# Fitting a nanobody to the end of a helix

This site on a bacterial Tram-like protein poses a mixed chemical problem. A helix displays alanine, tyrosine and methionine among lysines and a glutamine, then ends in a loop with exposed backbone groups. A binder has to cover the greasy surface while making up for the water it strips from the polar atoms next door.

The target sequence: MDLSEFTKKRNFSCVLSGENLIFSYVGKSRFVLKDAVFLEHLCLDILEKYNIKNVNFSFVSHSALCSKAKAYLQMKGFSINASM

The starting nanobody (VHH): QVQLVESGGGLVQAGGSLRLSCAASGFIPRILGMGWYRQAPGKQRELVAAIHNNGDTGYADFVKGRFTISRGNAKNTVYLQMNSLSVEDTAVYYCATVVGYPGQGLSTDYWGQGTQVTVSS

This is the structural model for those sequences.
């Protein structure tokens, strides 16, 4: 999925696979709470733009993930998959 | 509509423990996540712990292993076991849930009225 309509950030990617909306982050810095809030809003914008409904959300960080950011995304319904 | 009812708050001495409970009721088509926030006087509300509907948990750093979030058998109930409490844990604790509705792209946040936790020295 091309995210250029939603953000200029290049560290995020998104794939819709069946009923799963999967976000990935590859950055040089730690993924912090501010990034989690941004990811939530990015997700909502994508859902609205494409009128996507009834999907599961997941997030994979290839960078270090702050515990507060992880908890925030889990509260918002993202399953968190650890990257190797 | 979702109603959240917290219980288990109260007065406890430093080093003590409390178990908070939160039950969600009403029309609940899909819970995406449940969690606990707290707000001390003059401070901003802060996330304490969260549990995803798949059972995975997350905690704020200040918890430092002292608190445990868990889900009840009925799935609409969440608990917060708080051990080794200190004066800095004194706050109103709010239960929160995020609910998705069928046919909607948006989720809705619901909040309880809060339960007071007071830790005395």
């Amino acid at each position: 999925m091309d995210l250029s309509e939603f953000t200029k950030k290049r560290n995020f990617s998104c794939v819709l696979s069946g009923e799963n909306l999967i976000f990935s982050y590859v950055g040089k810095s730690r993924f912090v709470l501010k990034d989690a809030v941004f990811l939530e809003h990015l997700c909502l914008d994508i859902l609205e733009k494409y009128n996507i409904k009834n999907v599961n959300f997941s997030f994979v960080s290839h960078s270090a993930l702050c515990s507060k950011a992880k908890a925030y995304l889990q509260m918002k319904g993202f399953s968190i998959n650890a990257s190797m | 509509q979702v109603q959240l009812v917290e219980s288990g708050g109260g007065l406890v001495q430093a080093g003590g423990s409390l178990r908070l409970s939160c039950a969600a009721s009403g029309f609940i088509p899909r819970i995406l996540g449940m969690g606990w926030y707290r707000q001390a006087p003059g401070k901003q509300r802060e996330l304490v712990a969260a549990i995803h509907n798949n059972g995975d948990t997350g905690y704020a750093d200040f918890v430092k292993g002292r608190f445990t979030i868990s889900r009840g058998n009925a799935k609409n109930t969440v608990y917060l076991q708080m051990n080794s409490l200190s004066v800095e844990d004194t706050a109103v604790y709010y239960c929160a849930t995020v609910v998705g509705y069928p046919g909607q792209g948006l989720s809705t946040d619901y909040w309880g009225q809060g339960t007071q936790v007071t830790v005395s020295s």

Every structure and binding outcome here is a computer prediction, not a measurement. Residues are numbered sequentially along each chain, without an antibody scheme.

At the start, the binder's Leu47 and Ala50 together cover target Ala71, Tyr72 and Met75, while its CDR2 loop follows the target from Gln74 to Ser79. Its CDR3 reaches target Leu44, Met75 and Lys76. Each mutant is made from, and compared with, the best design so far, called the template.

## CDR3 and the tip of CDR2

Problem: Binder Ser107, in CDR3, has no lasting target contact. Might the Ser107Thr mutant be expected to bind more poorly?

Solution: No; it is predicted to bind better, and becomes the template. Thr107 only grazes target Leu44, so the benefit may come from its branched side chain steadying the loop.

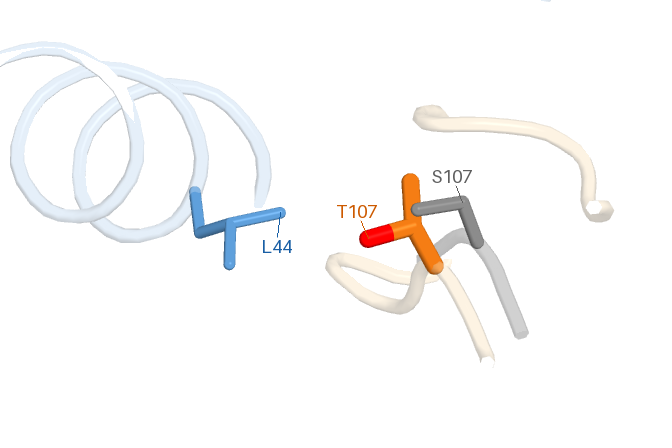
Ser107Thr beside target Leu44, with the old side chain gray, the new one orange and target residues blue. The close-ups each come from a single predicted structure, whose polar contacts are dashed; the discussion ignores those that don't recur across predictions.

Problem: Binder Asn54, in CDR2, brushes target Ser79. Would Asn54Lys be a step backward?

Solution: Yes, predicted binding worsens sharply. No reliable bound arrangement emerges, perhaps because a long, positive side chain suits this turn poorly.

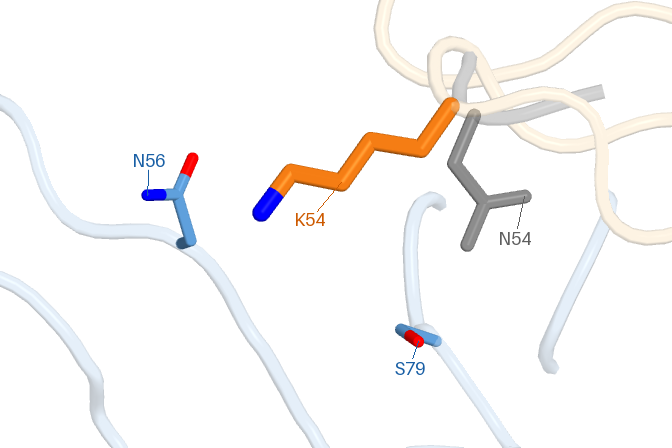
Asn54Lys with target Asn56 and Ser79.

Problem: How does binding shift, if at all, when Asn54Phe replaces that same light contact with target Ser79?

Solution: It shifts far downward in the prediction, again without a dependable pose. Two chemically different, larger residues both fail, suggesting that the turn needs asparagine's compactness or backbone preferences.

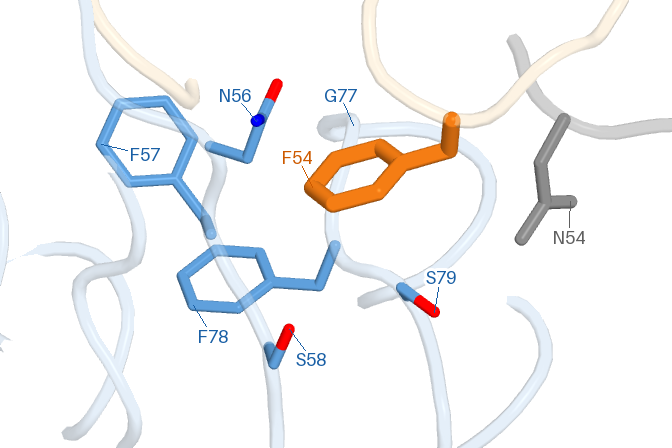
Asn54Phe with target residues including Asn56, Phe57, Phe78 and Ser79.

## Around target Gln74 and Met75

Problem: Binder Val98, in CDR3, rests against target Met75 and Lys76. Might Val98Thr be expected to weaken binding?

Solution: No; far better binding is predicted, and Thr98 joins the template. It still leans on Lys76 and now hydrogen-bonds to the Met75 backbone. Threonine has nearly valine's shape, and its hydroxyl plausibly satisfies a carbonyl left exposed where the helix ends. Elsewhere, binder Ala60 meets target Lys68, the binder's Gly103 backbone bonds to target Lys53, and binder Asp109 comes near the similarly charged target Glu40.

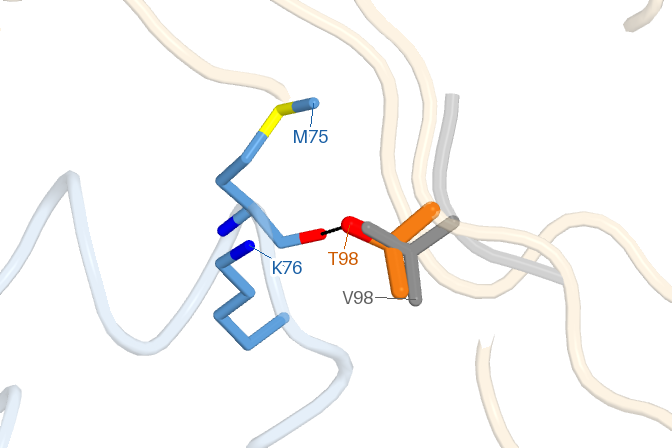
Val98Thr with target Met75 and Lys76.

Problem: Binder Ile51, in CDR2, grazes target Gln74, while Pro102, in CDR3, skims target Lys53 and Asn54. Would Ile51Leu + Pro102Asn be a step backward?

Solution: Yes, modelled binding worsens. Neither new residue holds a target contact, although binder Arg30 gains a hydrogen bond to the backbone of target Val55. Altered core packing or a looser CDR3 could be responsible.

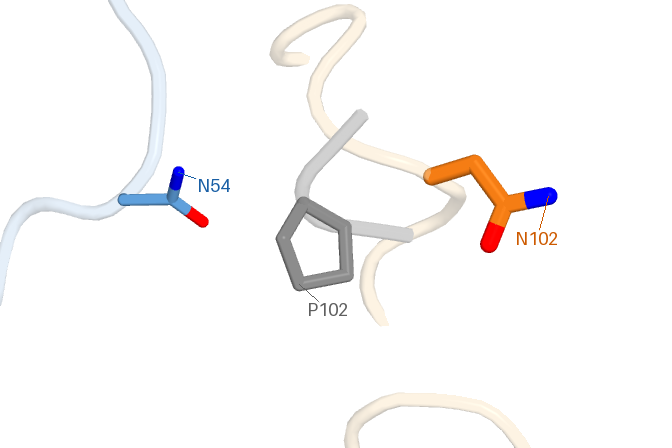
Pro102Asn with target Asn54.

Problem: The backbone of binder Gly58, in CDR2, hydrogen-bonds to target Gln74, and Thr97, in CDR3, lightly touches target Met75. Which way, if any, does Gly58His + Thr97Ser shift binding?

Solution: Steeply downward, by prediction, with no trustworthy pose. Histidine may crowd the target helix, but its effect cannot be separated from the serine's.

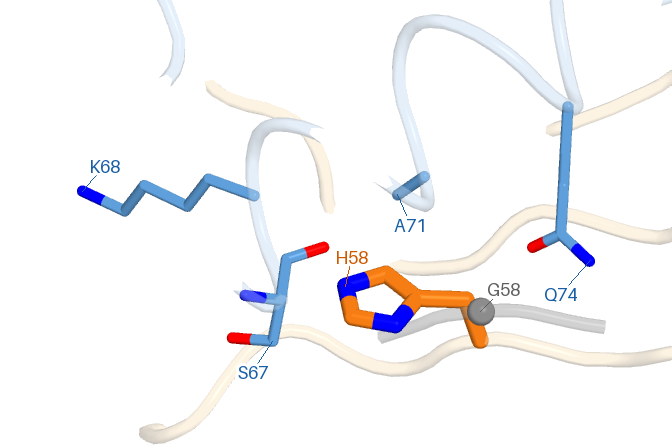
Gly58His with target Ser67, Lys68, Ala71 and Gln74.

Problem: Binder His52, in CDR2, nestles against target Gln74, Gly77, Phe78 and Ser79, hydrogen-bonding to the backbones of Gly77 and Ser79. Might His52Asn be expected to bind more poorly?

Solution: Yes, far poorer binding is expected, and the binder's placement becomes uncertain. Asparagine can also donate and accept hydrogen bonds, but probably cannot reproduce the ring's geometry.

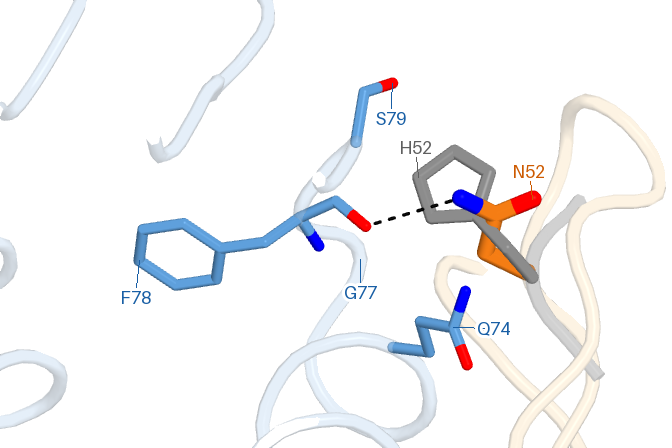
His52Asn with target Gln74, Gly77, Phe78 and Ser79.

Problem: Binder Gly58 and Gly103 (CDR3) hydrogen-bond through their backbones to target Gln74 and Lys53, respectively. Would Gly58Lys + Gly103Met set the binder back?

Solution: Yes, predicted binding falls greatly, and no convincing complex forms. Either long side chain could cause crowding or disfavor a backbone shape that glycine allows.

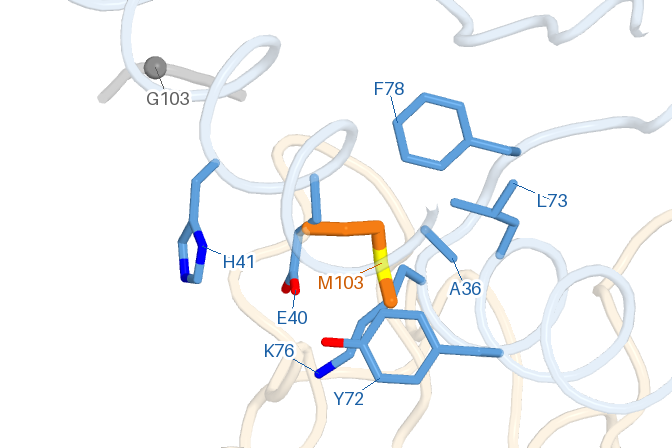
Gly103Met, laid onto the template's pose, with target residues including Glu40, His41, Tyr72 and Lys76.

Problem: How does binding shift, if at all, with His52Gln, which replaces the ring bonded to target Gly77 and Ser79?

Solution: Computed binding shifts far downward. Gln52 lies against target Gln74 and bonds to the Gln74 and Phe78 backbones instead. Binder Leu32 gains packing against target Lys76, while binder Gly103 loses its bond to target Lys53 and binder Asp109 leaves target Glu40. Both amides fail here, suggesting that the ring's flat surface matters alongside its hydrogen bonds.

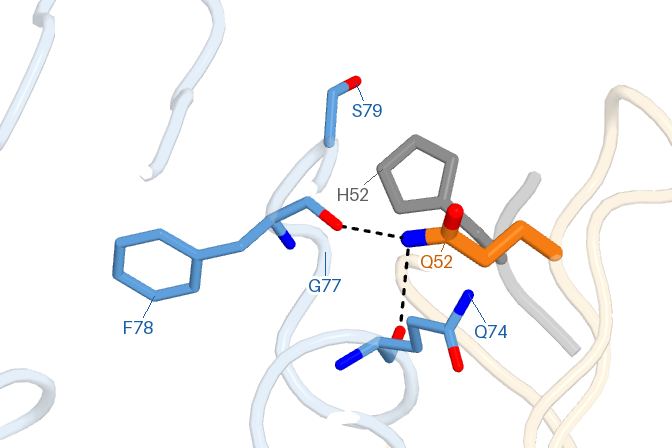
His52Gln with target Gln74, Gly77, Phe78 and Ser79.

## The floor of the interface and CDR1

Problem: Binder Ala50, in CDR2, sits against target Ala71 and Met75. Might Ala50Met be expected to bind less well?

Solution: Yes, much poorer binding is expected, with no reliable pose. Methionine matches the patch's greasy chemistry, but there is probably room for little more than a methyl group.

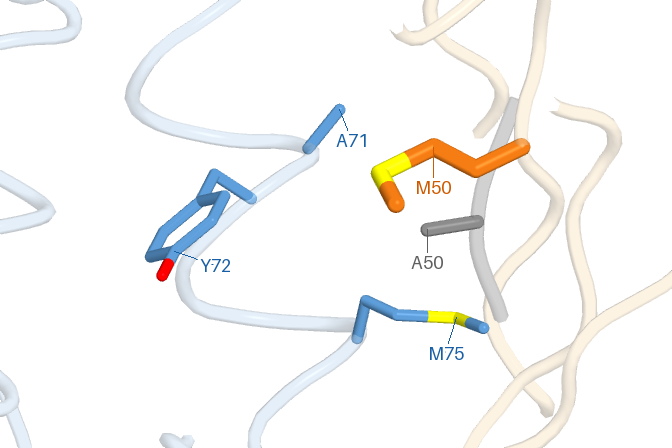
Ala50Met with target Ala71, Tyr72 and Met75.

Problem: Binder Gly35, in CDR1, just reaches target Met75. Would Gly35Phe be a step backward?

Solution: Yes, a large one in predicted binding, and the complex is left undefined. The ring may fill space that the target's methionine needs.

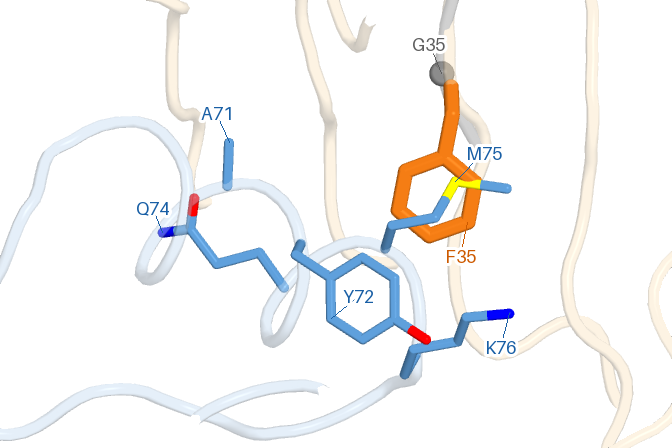
Gly35Phe, laid onto the template's pose, with target residues including Ala71, Tyr72 and Met75.

Problem: Binder Gly33, also in CDR1, brushes target Gln74 and Met75. Does binding shift with Gly33Leu?

Solution: It is predicted to drop sharply, without a credible docked arrangement. The absence of a side chain here probably lets the helix approach closely.

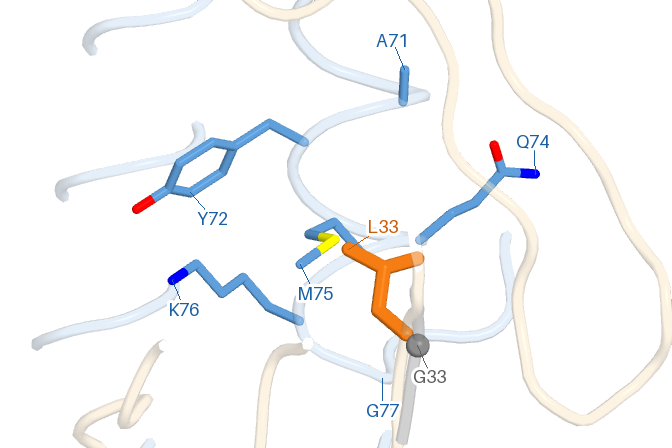
Gly33Leu, laid onto the template's pose, with target residues including Gln74, Met75 and Lys76.

Problem: Binder Leu32, in CDR1, skims the target from Gln74 through Gly77. Might Leu32Tyr be expected to bind more poorly?

Solution: Yes, poorer binding is expected. Tyr32 does settle against target Phe57 and Gly77, so the contacts alone do not explain the loss.

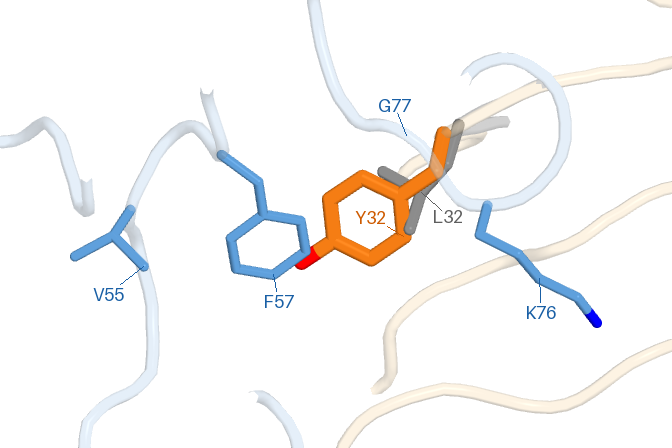
Leu32Tyr with target Val55, Phe57, Lys76 and Gly77.

## The flanks: the CDR2 strand and the CDR3 loop

Problem: Binder Gly58 offers target Gln74 a backbone hydrogen bond. Would Gly58Asn alone be a step backward?

Solution: Yes, modelled binding worsens greatly, and no dependable pose remains. This mutant isolates position 58, suggesting that even a modest side chain disrupts the close fit against the helix.

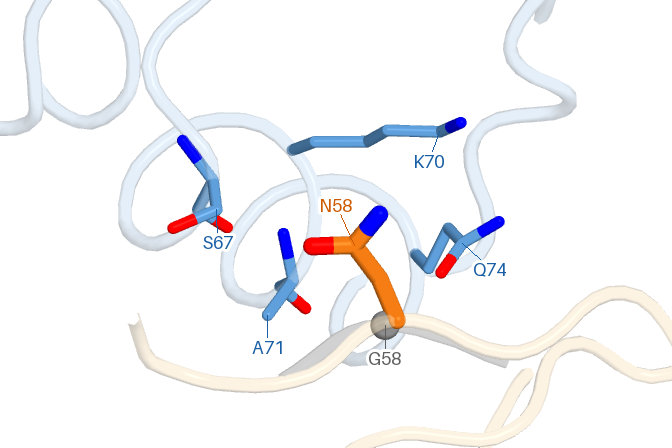
Gly58Asn with target Ser67, Lys70, Ala71 and Gln74.

Problem: Binder Leu106, in CDR3, meets target Leu44 in the starting design but has no steady partner in the template. How does binding shift, if at all, with Leu106His?

Solution: It shifts upward in the prediction, and His106 is carried forward. The histidine only grazes target Val55, while binder Ala60 and Gly103 lose their contacts with target Lys68 and Lys53. These contacts do not explain the gain, though a more polar residue may suit an exposed position.

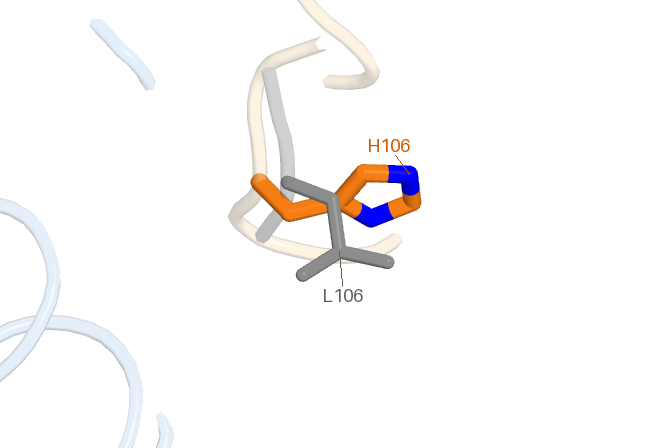
Leu106His, with no target residue close enough to be drawn.

Problem: Binder Gly58 bonds to target Gln74, while binder Thr98 bonds to the backbone of target Met75 and leans on Lys76. Might Gly58Ile + Thr98Asp be expected to weaken binding?

Solution: Yes, far weaker binding is expected, with no reliable complex. Bulk at position 58 could be enough, though burying aspartate's charge beside a backbone carbonyl may also be costly.

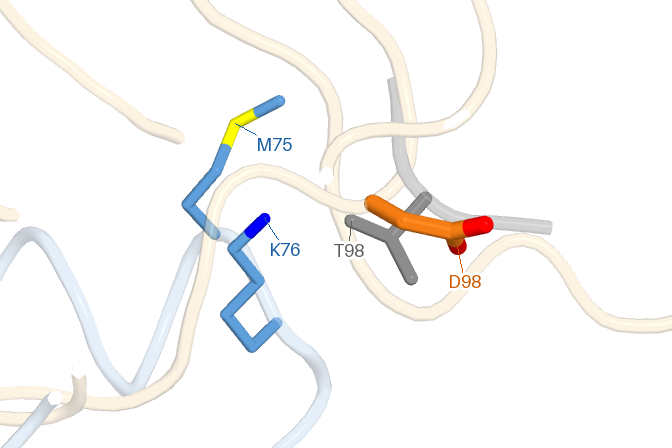
Thr98Asp, laid onto the template's pose, with target Met75 and Lys76.

Problem: Binder Tyr59, in CDR2, lightly contacts target Ser67, Lys68 and Ala71. Would Tyr59Phe be a step backward?

Solution: No, the prediction is more like standing still, and the template keeps tyrosine. The Phe59 backbone hydrogen-bonds to target Ser67, and binder Tyr37 and Ala96 close in on target Met75. The tyrosine hydroxyl seems to contribute little.

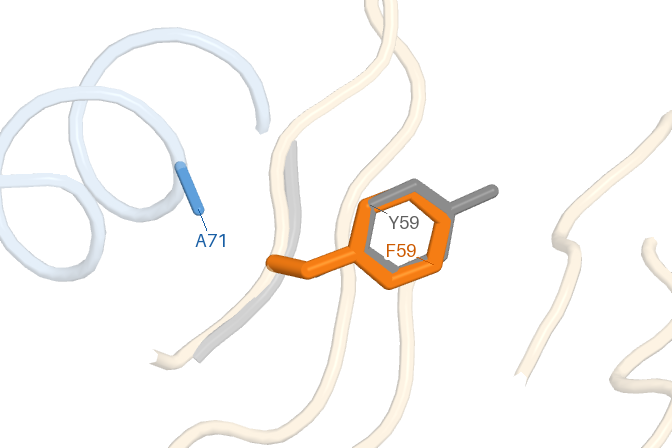
Tyr59Phe with target Ala71.

Problem: In the binder's CDR3, Gly100 brushes target Val55, and Gly105 shares a backbone-to-backbone hydrogen bond with target Lys53. How does binding shift, if at all, with Gly100Ile + Gly105Thr?

Solution: Predicted binding shifts upward, and both mutations enter the template. Thr105 packs against target Leu47, Asn51 and Lys53, while Ile100 has no lasting contact. The backbones of binder Asp61 and Gly103 gain hydrogen bonds to target Ser67 and Lys53, respectively. Binder Arg30 gains one to the target's Val55 backbone, but Thr98 loses its bond to target Met75. New packing and a stiffer loop may both help, though neither mutation can be credited alone.

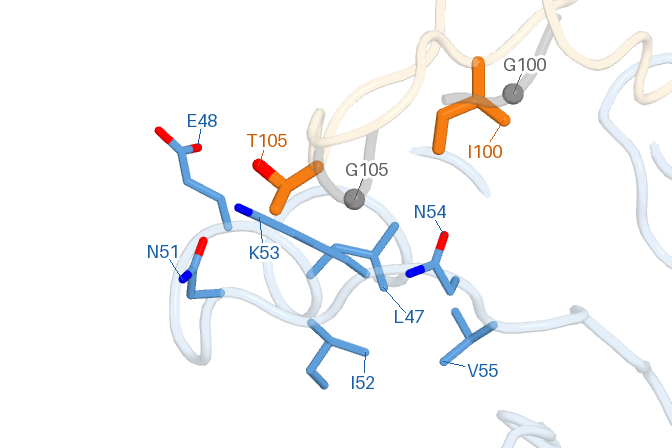
Gly100Ile + Gly105Thr with target residues including Leu47, Asn51, Lys53 and Val55.

## The assembled interface

The best design overall carries Val98Thr + Gly100Ile + Gly105Thr + Leu106His + Ser107Thr, all in CDR3. It is predicted to bind far better than the start, through a confidently modelled interface.

Its sequence: QVQLVESGGGLVQAGGSLRLSCAASGFIPRILGMGWYRQAPGKQRELVAAIHNNGDTGYADFVKGRFTISRGNAKNTVYLQMNSLSVEDTAVYYCATTVIYPGQTHTTDYWGQGTQVTVSS

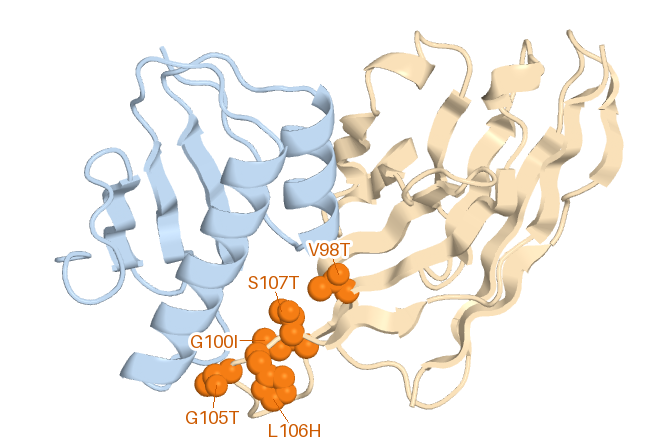
The whole final complex, with the target pale blue, the binder pale orange and side chains that differ from the start as orange spheres.

## What this target wants

The predictions favor a close fit around the target helix. Binder Leu47 and Ala50 supply nonpolar cover for target Ala71, Tyr72 and Met75, the backbones of binder Thr57 and Gly58 hold target Gln74, and the binder's His52 ring grips the loop beyond. Polar links surround this center: binder Arg30 to target Val55 and Asn56, binder Tyr59 and Asp61 to target Ser67, and salt bridges from binder Glu46 and Asp109 to target Lys68 and Lys76.

In CDR3, they favor small, neutral, polar threonine over valine at 98, although its hydrogen bond does not persist in the final design. They also favor histidine at 106, threonine at 107, and the branched pair Ile100 and Thr105.

They argue against amides in place of binder His52, large replacements for its Asn54, and tyrosine at 32. Above all, they favor keeping binder Gly33, Gly35, Ala50 and Gly58 small, since the target's helix appears to need that room.